User: The target is a protein tyrosine phosphatase from Bacteroidota, possibly a single domain of it. Where does this 68-residue minibinder sit on it?

Target: MKKILVLCTGNACRSQMAEAYLRFFTQGKAEVYSAGINPHAVHPLAISVMREDNIDISNAYSKSVAEFSGENFDYLITVCAHAEEKKPADISAELFYHYDIPDPEEAVEMKVEEPFSVFSNTRELIKREMLRFIGKHVELTITSEASEM

Starting binder: MTKEEEKALKKYVALAAFHVRQDFKNFLKLNPNPTLEDIEKNVKKGVELFSLLMEVFLELVMERRAAQ

A model of the two together, with the target as the first chain:
Amino acid sequence: MKKILVLCTGNACRSQMAEAYLRFFTQGKAEVYSAGINPHAVHPLAISVMREDNIDISNAYSKSVAEFSGENFDYLITVCAHAEEKKPADISAELFYHYDIPDPEEAVEMKVEEPFSVFSNTRELIKREMLRFIGKHVELTITSEASEM
Amino acid sequence: MTKEEEKALKKYVALAAFHVRQDFKNFLKLNPNPTLEDIEKNVKKGVELFSLLMEVFLELVMERRAAQ
Repeated sequence: MKKILVLCTGNACRSQMAEAYLRFFTQGKAEVYSAGINPHAVHPLAISVMREDNIDISNAYSKSVAEFSGENFDYLITVCAHAEEKKPADISAELFYHYDIPDPEEAVEMKVEEPFSVFSNTRELIKREMLRFIGKHVELTITSEASEM
Repeated sequence: MTKEEEKALKKYVALAAFHVRQDFKNFLKLNPNPTLEDIEKNVKKGVELFSLLMEVFLELVMERRAAQ
């Protein structure tokens, strides 16, 4: 069973969405966790936009990456530049991936777009990248080996 | 298309159908007495999910061919 950690700064939006989509797309056949460098409460809009896409994360809670100190993962995924820069050295992973996803909380603070739309757009980007992540590992490994045999 | 690409297409179509069914299960769990409008909205989301899975399939085929 694959063990996946998704890491962002706050564990309040992007990594919570990513955790939920990875769990959905793997149908519970992977151990999926998320954490933050500097955790803060799960954003209500993150819960709202995920529910719009039929995924209930109302019981999700933010947690520090320190809780995973010394643990080994198959995949470590970072979803913001700060998390990629500050990821702890004492968390081991077989493979590392990075997706630089814009911070929806920052975009809302700048009053550029309607807040629900900002969080919806972030949700869609996360959904697509997590599906691509799952498909790429399964698809490329199996197809390449089959083609050569 | 190569035989391997055709095999991958069949797998992704089946995977898309499976995920659309799982989404609908979640929808009903969260909305046990949906209105017709709720059902229509979720059907449209199911079509979008299927399209997304097919787009990801296409992207993976394109990446594989570009690497060869």

Model: Its two helices lie across a largely helical site. Helix 1 meets target F24, F25, Q27 and N54, while helix 2 sets hydrophobic side chains against target L131 and glutamates against target R128, R132 and K136. All structures and outcomes here are computed, not measured.

User: Any binding benefit from F to K at position 18 with L to F at position 60?

Model: None, the pair is a predicted liability. On helix 1, K18 keeps touching target Q27 and adds a hydrogen bond. On helix 2, F60 loses the leucine's contact with target G135 and K136, and the binder shifts. Neither edit can be blamed alone, and both are dropped.

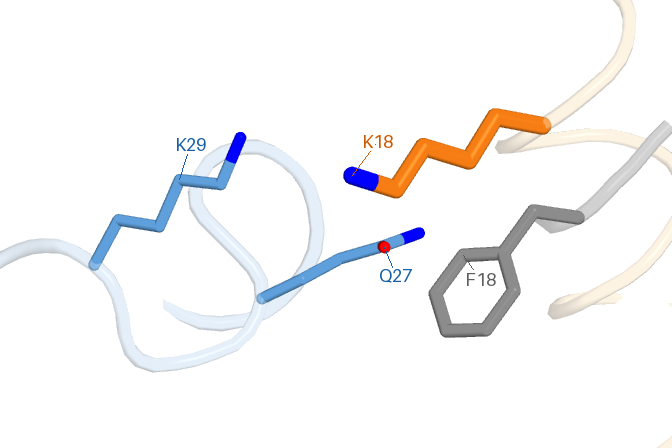
F to K at position 18 near target Q27 and K29, with the old side chain gray, the new one orange and target residues blue. The close-ups each come from a single predicted structure, whose polar contacts are dashed; the text follows the consensus of the predictions, so the two can differ.

User: After H to S at position 19, does binding go down?

Model: No, predicted binding goes up. The histidine on helix 1 rests against target F25 and Q27, whereas serine meets target F24. A smaller residue may fit more easily beside these aromatic rings. This mutant becomes the working design.

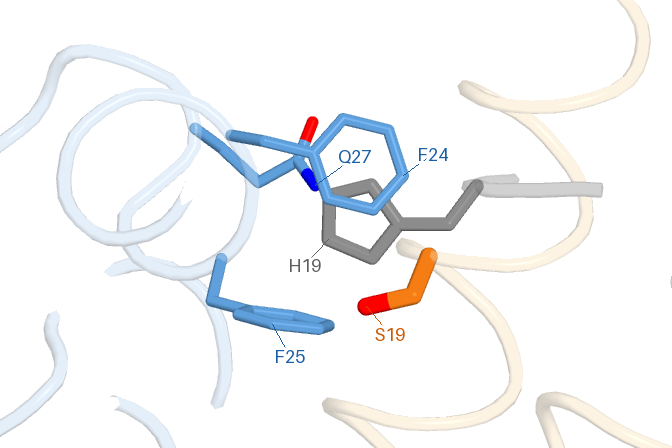
H to S at position 19, with target F24, F25 and Q27.

User: Judge E to R at position 59: does binding drop?

Model: Yes, it drops sharply in the prediction. Binder E59 forms salt bridges with target R128 and R132. Arginine instead hydrogen-bonds to the backbone of target I134, G135 and V138, and the binder sits differently. Reversing the charge beside a positive patch is the likely cause, so E59 stays.

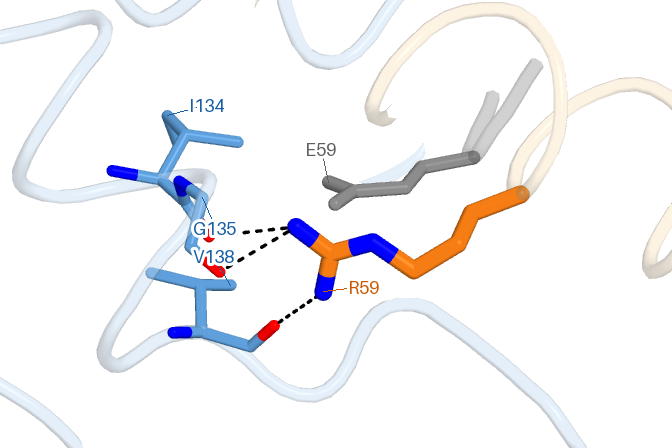
E to R at position 59, with target I134, G135 and V138 and the old binder overlaid on the new pose.

User: Assess whether K to R at position 45 damages binding.

Model: It doesn't; modelled binding is stable. Either residue on helix 2 bonds to the backbone of target E52 and pairs with target D53. Arginine adds packing against that aspartate but nears the positive target R123, which may cancel any gain. The working design keeps K45.

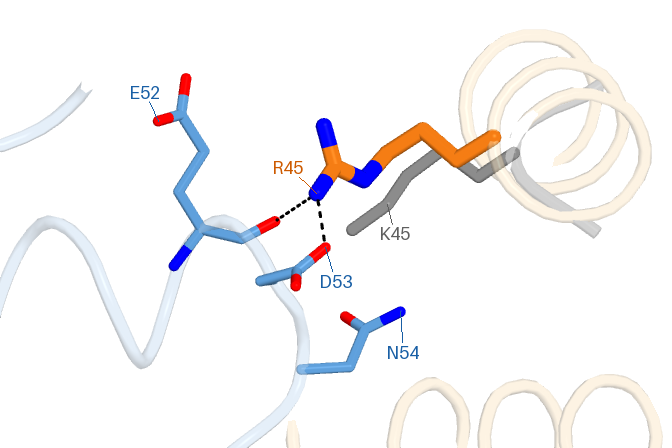
K to R at position 45, with target E52, D53 and N54.

User: Does L to Y at position 52 help or hurt?

Model: It hurts predicted binding badly. Binder L52 nestles against target K127, R128 and L131. Tyrosine keeps only R128, bonding to its backbone, while binder E55 loses its salt bridge and binder V56 leaves target L131. The larger ring probably disturbs the seating of helix 2, and leucine stays.

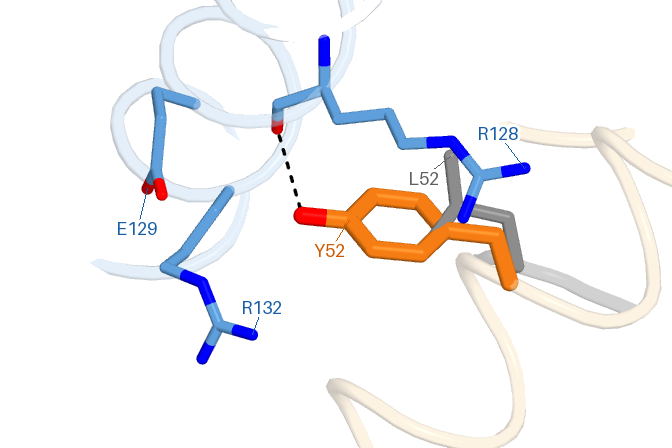
L to Y at position 52, with target R128, E129 and R132 and the old binder overlaid on the new pose.

User: Assume Y to I at position 12 and L to S at position 15 are introduced. Is binding predicted to drop?

Model: Yes, it is predicted to drop. Binder Y12 touches target G135 and bonds to its backbone, and binder L15 leans on target L140. Isoleucine finds no lasting partner, and serine only grazes target Q27. Either loss on helix 1 could matter, and neither edit is kept.

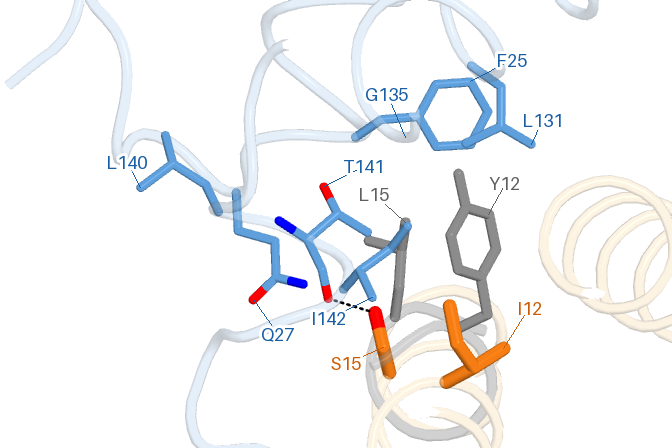
Y to I at position 12 and L to S at position 15, with target residues including Q27, G135 and L140.

User: Any binding benefit from E to D at position 63?

Model: No predicted benefit, and no harm. Binder E63, late in helix 2, forms salt bridges with target R132 and K136, while the shorter aspartate hardly reaches K136. Those bridges seem dispensable, though the working design keeps E63.

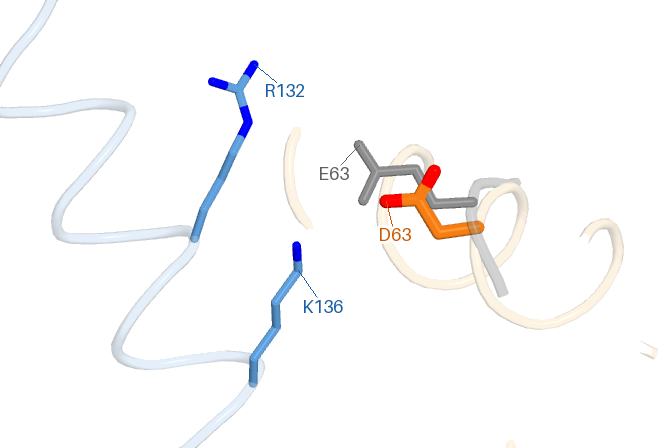
E to D at position 63, with target R132 and K136.

User: After E to P at position 63, does binding go down?

Model: No, computed binding stays level. Proline gives up the same salt bridges, and binder L53 replaces binder L49 against target F25. Proline usually disrupts helices, but may be tolerated this near the chain's end. It is not adopted.

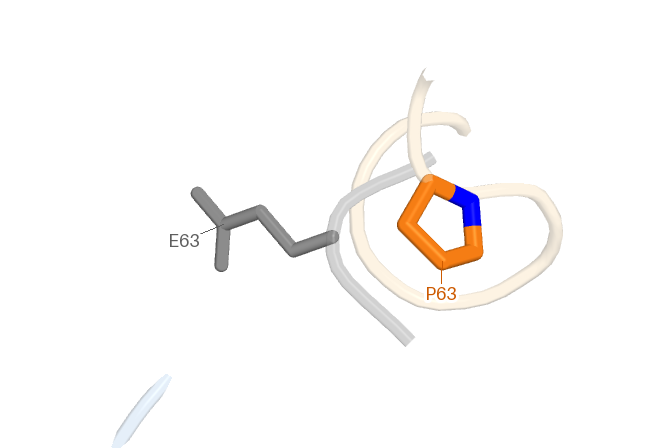
E to P at position 63, with the old binder overlaid on the new pose and no target residue near enough to draw.

User: Judge R to L at position 21: does binding drop?

Model: No, it holds steady in the model. The arginine on helix 1 has no consistent partner, while leucine reaches target M149. Contacts along helix 2 are both gained and lost, with no evident net advantage. R21 stays.

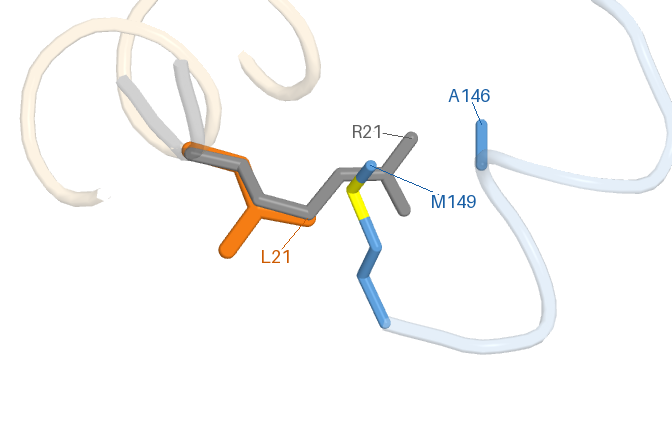
R to L at position 21, with target A146 and M149.

User: Assess whether A to F at position 14 with L to I at position 53 damages binding.

Model: It doesn't; predicted binding improves. Binder A14 only brushes target A146, whereas phenylalanine spreads over target I142, A146 and M149. Binder I53 keeps the leucine's contact with target L131, and binder K11 gains hydrogen bonds to the target backbone. Added hydrophobic contact may help, but the edits' shares cannot be separated. Both enter the working design.

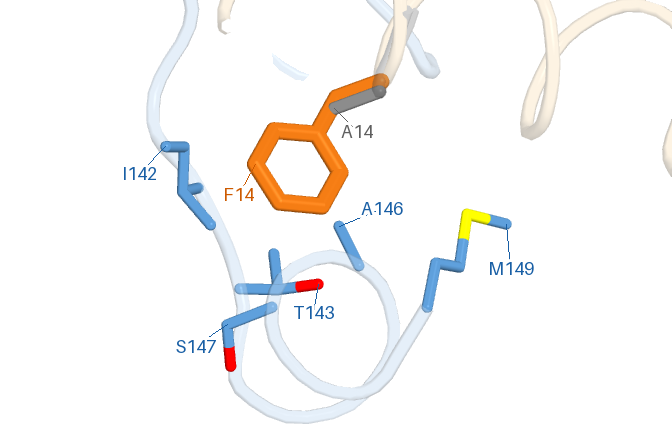
A to F at position 14, with target residues including I142, A146 and M149.

User: Does L to M at position 30 help or hurt?

Model: Neither, by prediction. Leucine at the end of helix 1 touches target R51, N54 and D56. Methionine, similarly hydrophobic, keeps R51 and N54, which appears sufficient. L30 stays.

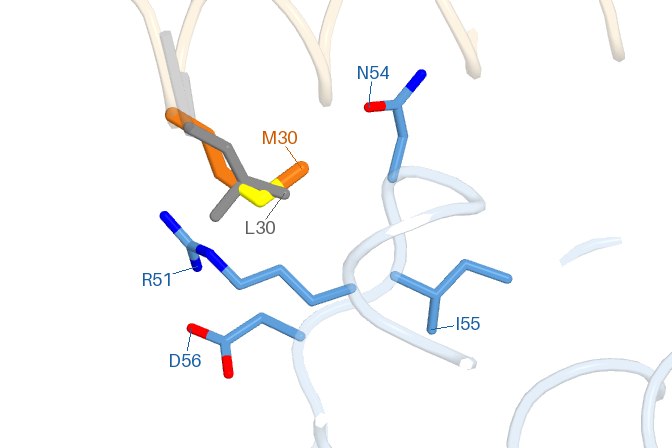
L to M at position 30, with target R51, N54, I55 and D56.

User: Assume N to Q at position 42 is introduced. Is binding predicted to drop?

Model: No, it is predicted to stay level. Both amides hydrogen-bond from helix 2 to target N54, so the extra length seems tolerated despite some contacts lost elsewhere. The working design keeps N42.

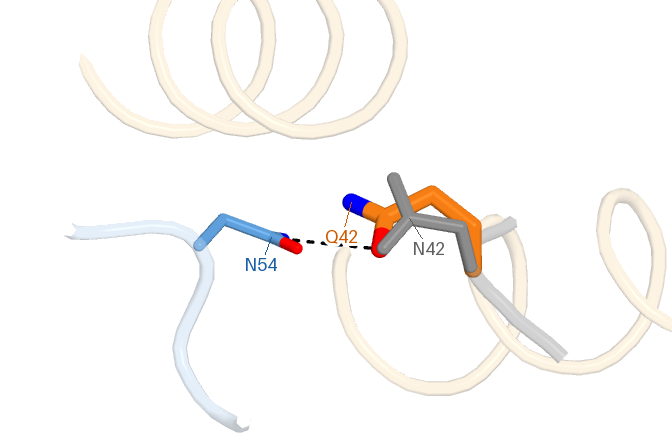
N to Q at position 42, with target N54.

User: Any binding benefit from L to F at position 15?

Model: Yes, a predicted benefit. Leucine touches target F25 and L140, and phenylalanine holds both while reaching target I142. Binder Y12, L49 and I53 gain packing too, although binder K11 loses its hydrogen bonds to the target backbone. The ring plausibly fills this hydrophobic patch better, consistent with serine losing contact here earlier. This mutant becomes the working design.

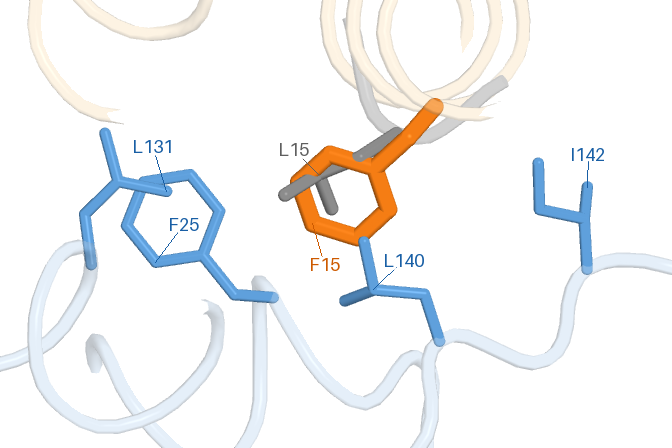
L to F at position 15, with target F25, L131, L140 and I142.

User: After E to N at position 55, does binding go down?

Model: No, it is expected to stay level. Binder E55 forms a salt bridge with target R128, and asparagine makes no lasting contact. Binder E59 also pairs with that arginine, which may cover the loss. E55 is retained.

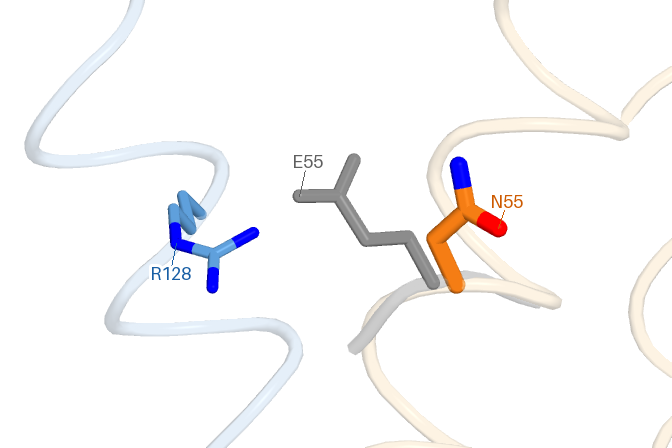
E to N at position 55, with target R128.

User: Judge V to Y at position 56 with R to Y at position 64: does binding drop?

Model: Yes, modelled binding drops. Binder V56 sits against target R128, L131 and R132, and tyrosine trades R128 for target G135 and a bond to the R132 backbone. Binder Y64 loses the arginine's hydrogen bond to the backbone of target G135. Crowding at 56, that lost bond or both could be responsible. Neither edit is kept.

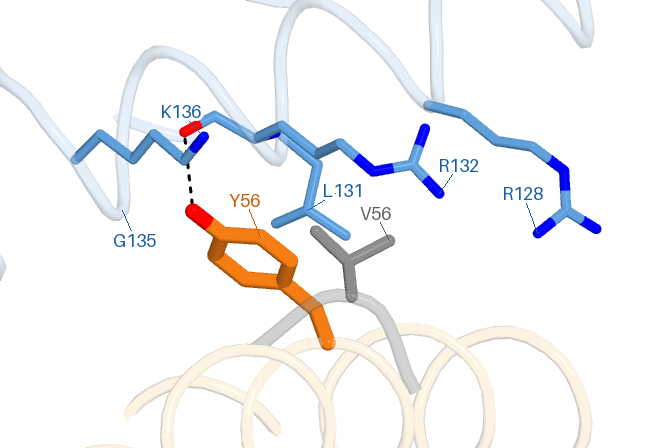
V to Y at position 56, with target R128, L131, R132, G135 and K136.

User: Assess whether F to M at position 57 damages binding.

Model: It doesn't; predicted binding is stable. Binder F57 covers target L131, G135 and L140. Methionine lets go of L140, while binder F15 gains contact with target L131. A flexible hydrophobic chain seems adequate here, but F57 stays.

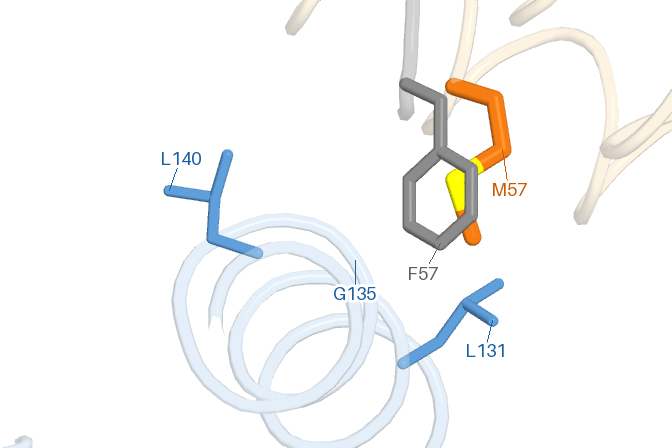
F to M at position 57, with target L131, G135 and L140.

User: Does F to L at position 14 help or hurt?

Model: Neither, in the prediction. In the current working design, F14 only skims target I142 and A146, and leucine settles against I142. The ring itself therefore seems unnecessary at this stage, though it is retained.

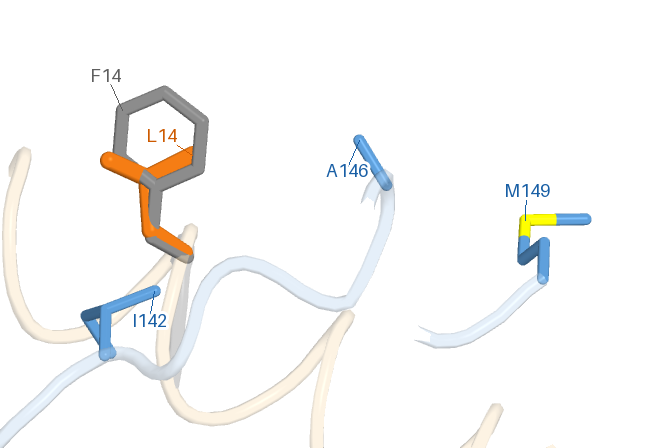
F to L at position 14, with target I142, A146 and M149.

User: Assume F to T at position 27 is introduced. Is binding predicted to drop?

Model: Yes, it is predicted to drop. Both residues touch target N54 from helix 1, but with threonine, binder N42 loses its hydrogen bond to that asparagine and binder I53 leaves target F25. The large nonpolar ring may support the neighbouring contacts, and F27 stays.

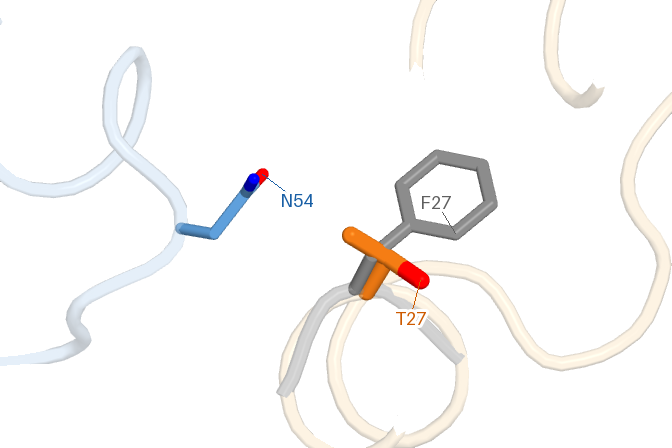
F to T at position 27, with target N54.

User: Any binding benefit from F to R at position 27 with E to P at position 63?

Model: None, this mutant is a large predicted liability. Arginine still touches target N54, but binder D23 loses its hydrogen bond there and binder S19 leaves target F24. Proline removes a salt bridge to target R132. Since that edit alone is neutral in an earlier working design, arginine is the likelier cause. Both are discarded.

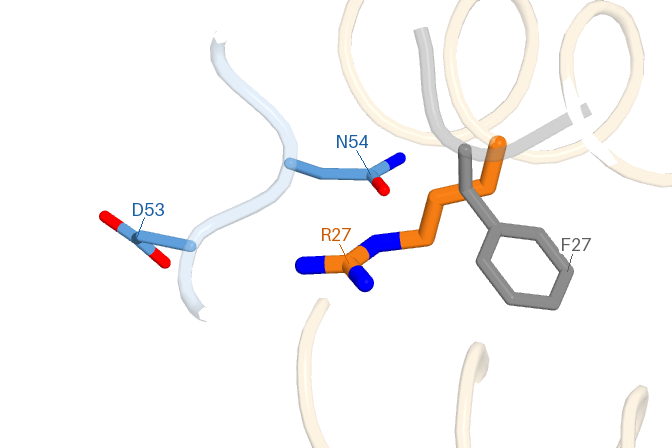
F to R at position 27, with target D53 and N54.

User: Which design comes out best overall?

Model: The one carrying H to S at position 19, A to F at position 14, L to I at position 53 and L to F at position 15. It is predicted to be far better than the start, with a confidently modelled interface.

Its sequence: MTKEEEKALKKYVFFAAFSVRQDFKNFLKLNPNPTLEDIEKNVKKGVELFSLIMEVFLELVMERRAAQ

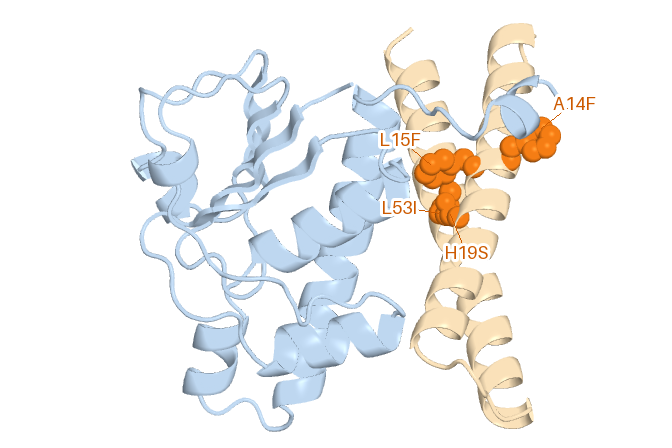
The whole final complex, with the target pale blue, the binder pale orange and side chains that differ from the start as orange spheres.

User: What does this target want from a binder?

Model: On helix 1, the predictions favor phenylalanine at 15 against target F25, L140 and I142, a small serine at 19 beside target F24, and phenylalanine at 27 by target N54, which also takes hydrogen bonds from binder D23 and an amide at 42. On helix 2, they favor leucine at 52, hydrophobic neighbours at 53, 56 and 57 around target L131, and glutamate at 59 facing target R128 and R132. Binder F14 and I53 are favored as a pair, though leucine later serves as well at 14.

Binder positions 21, 30, 42, 45 and 57 tolerate the replacements tried, and the salt bridges from 55 and 63 each appear optional. The predictions argue most strongly against arginine at 59, tyrosine at 52 and probably arginine at 27, and also against threonine at 27. Binder K18 with F60, I12 with S15, and Y56 with Y64 are disfavored as pairs, with their separate effects unknown.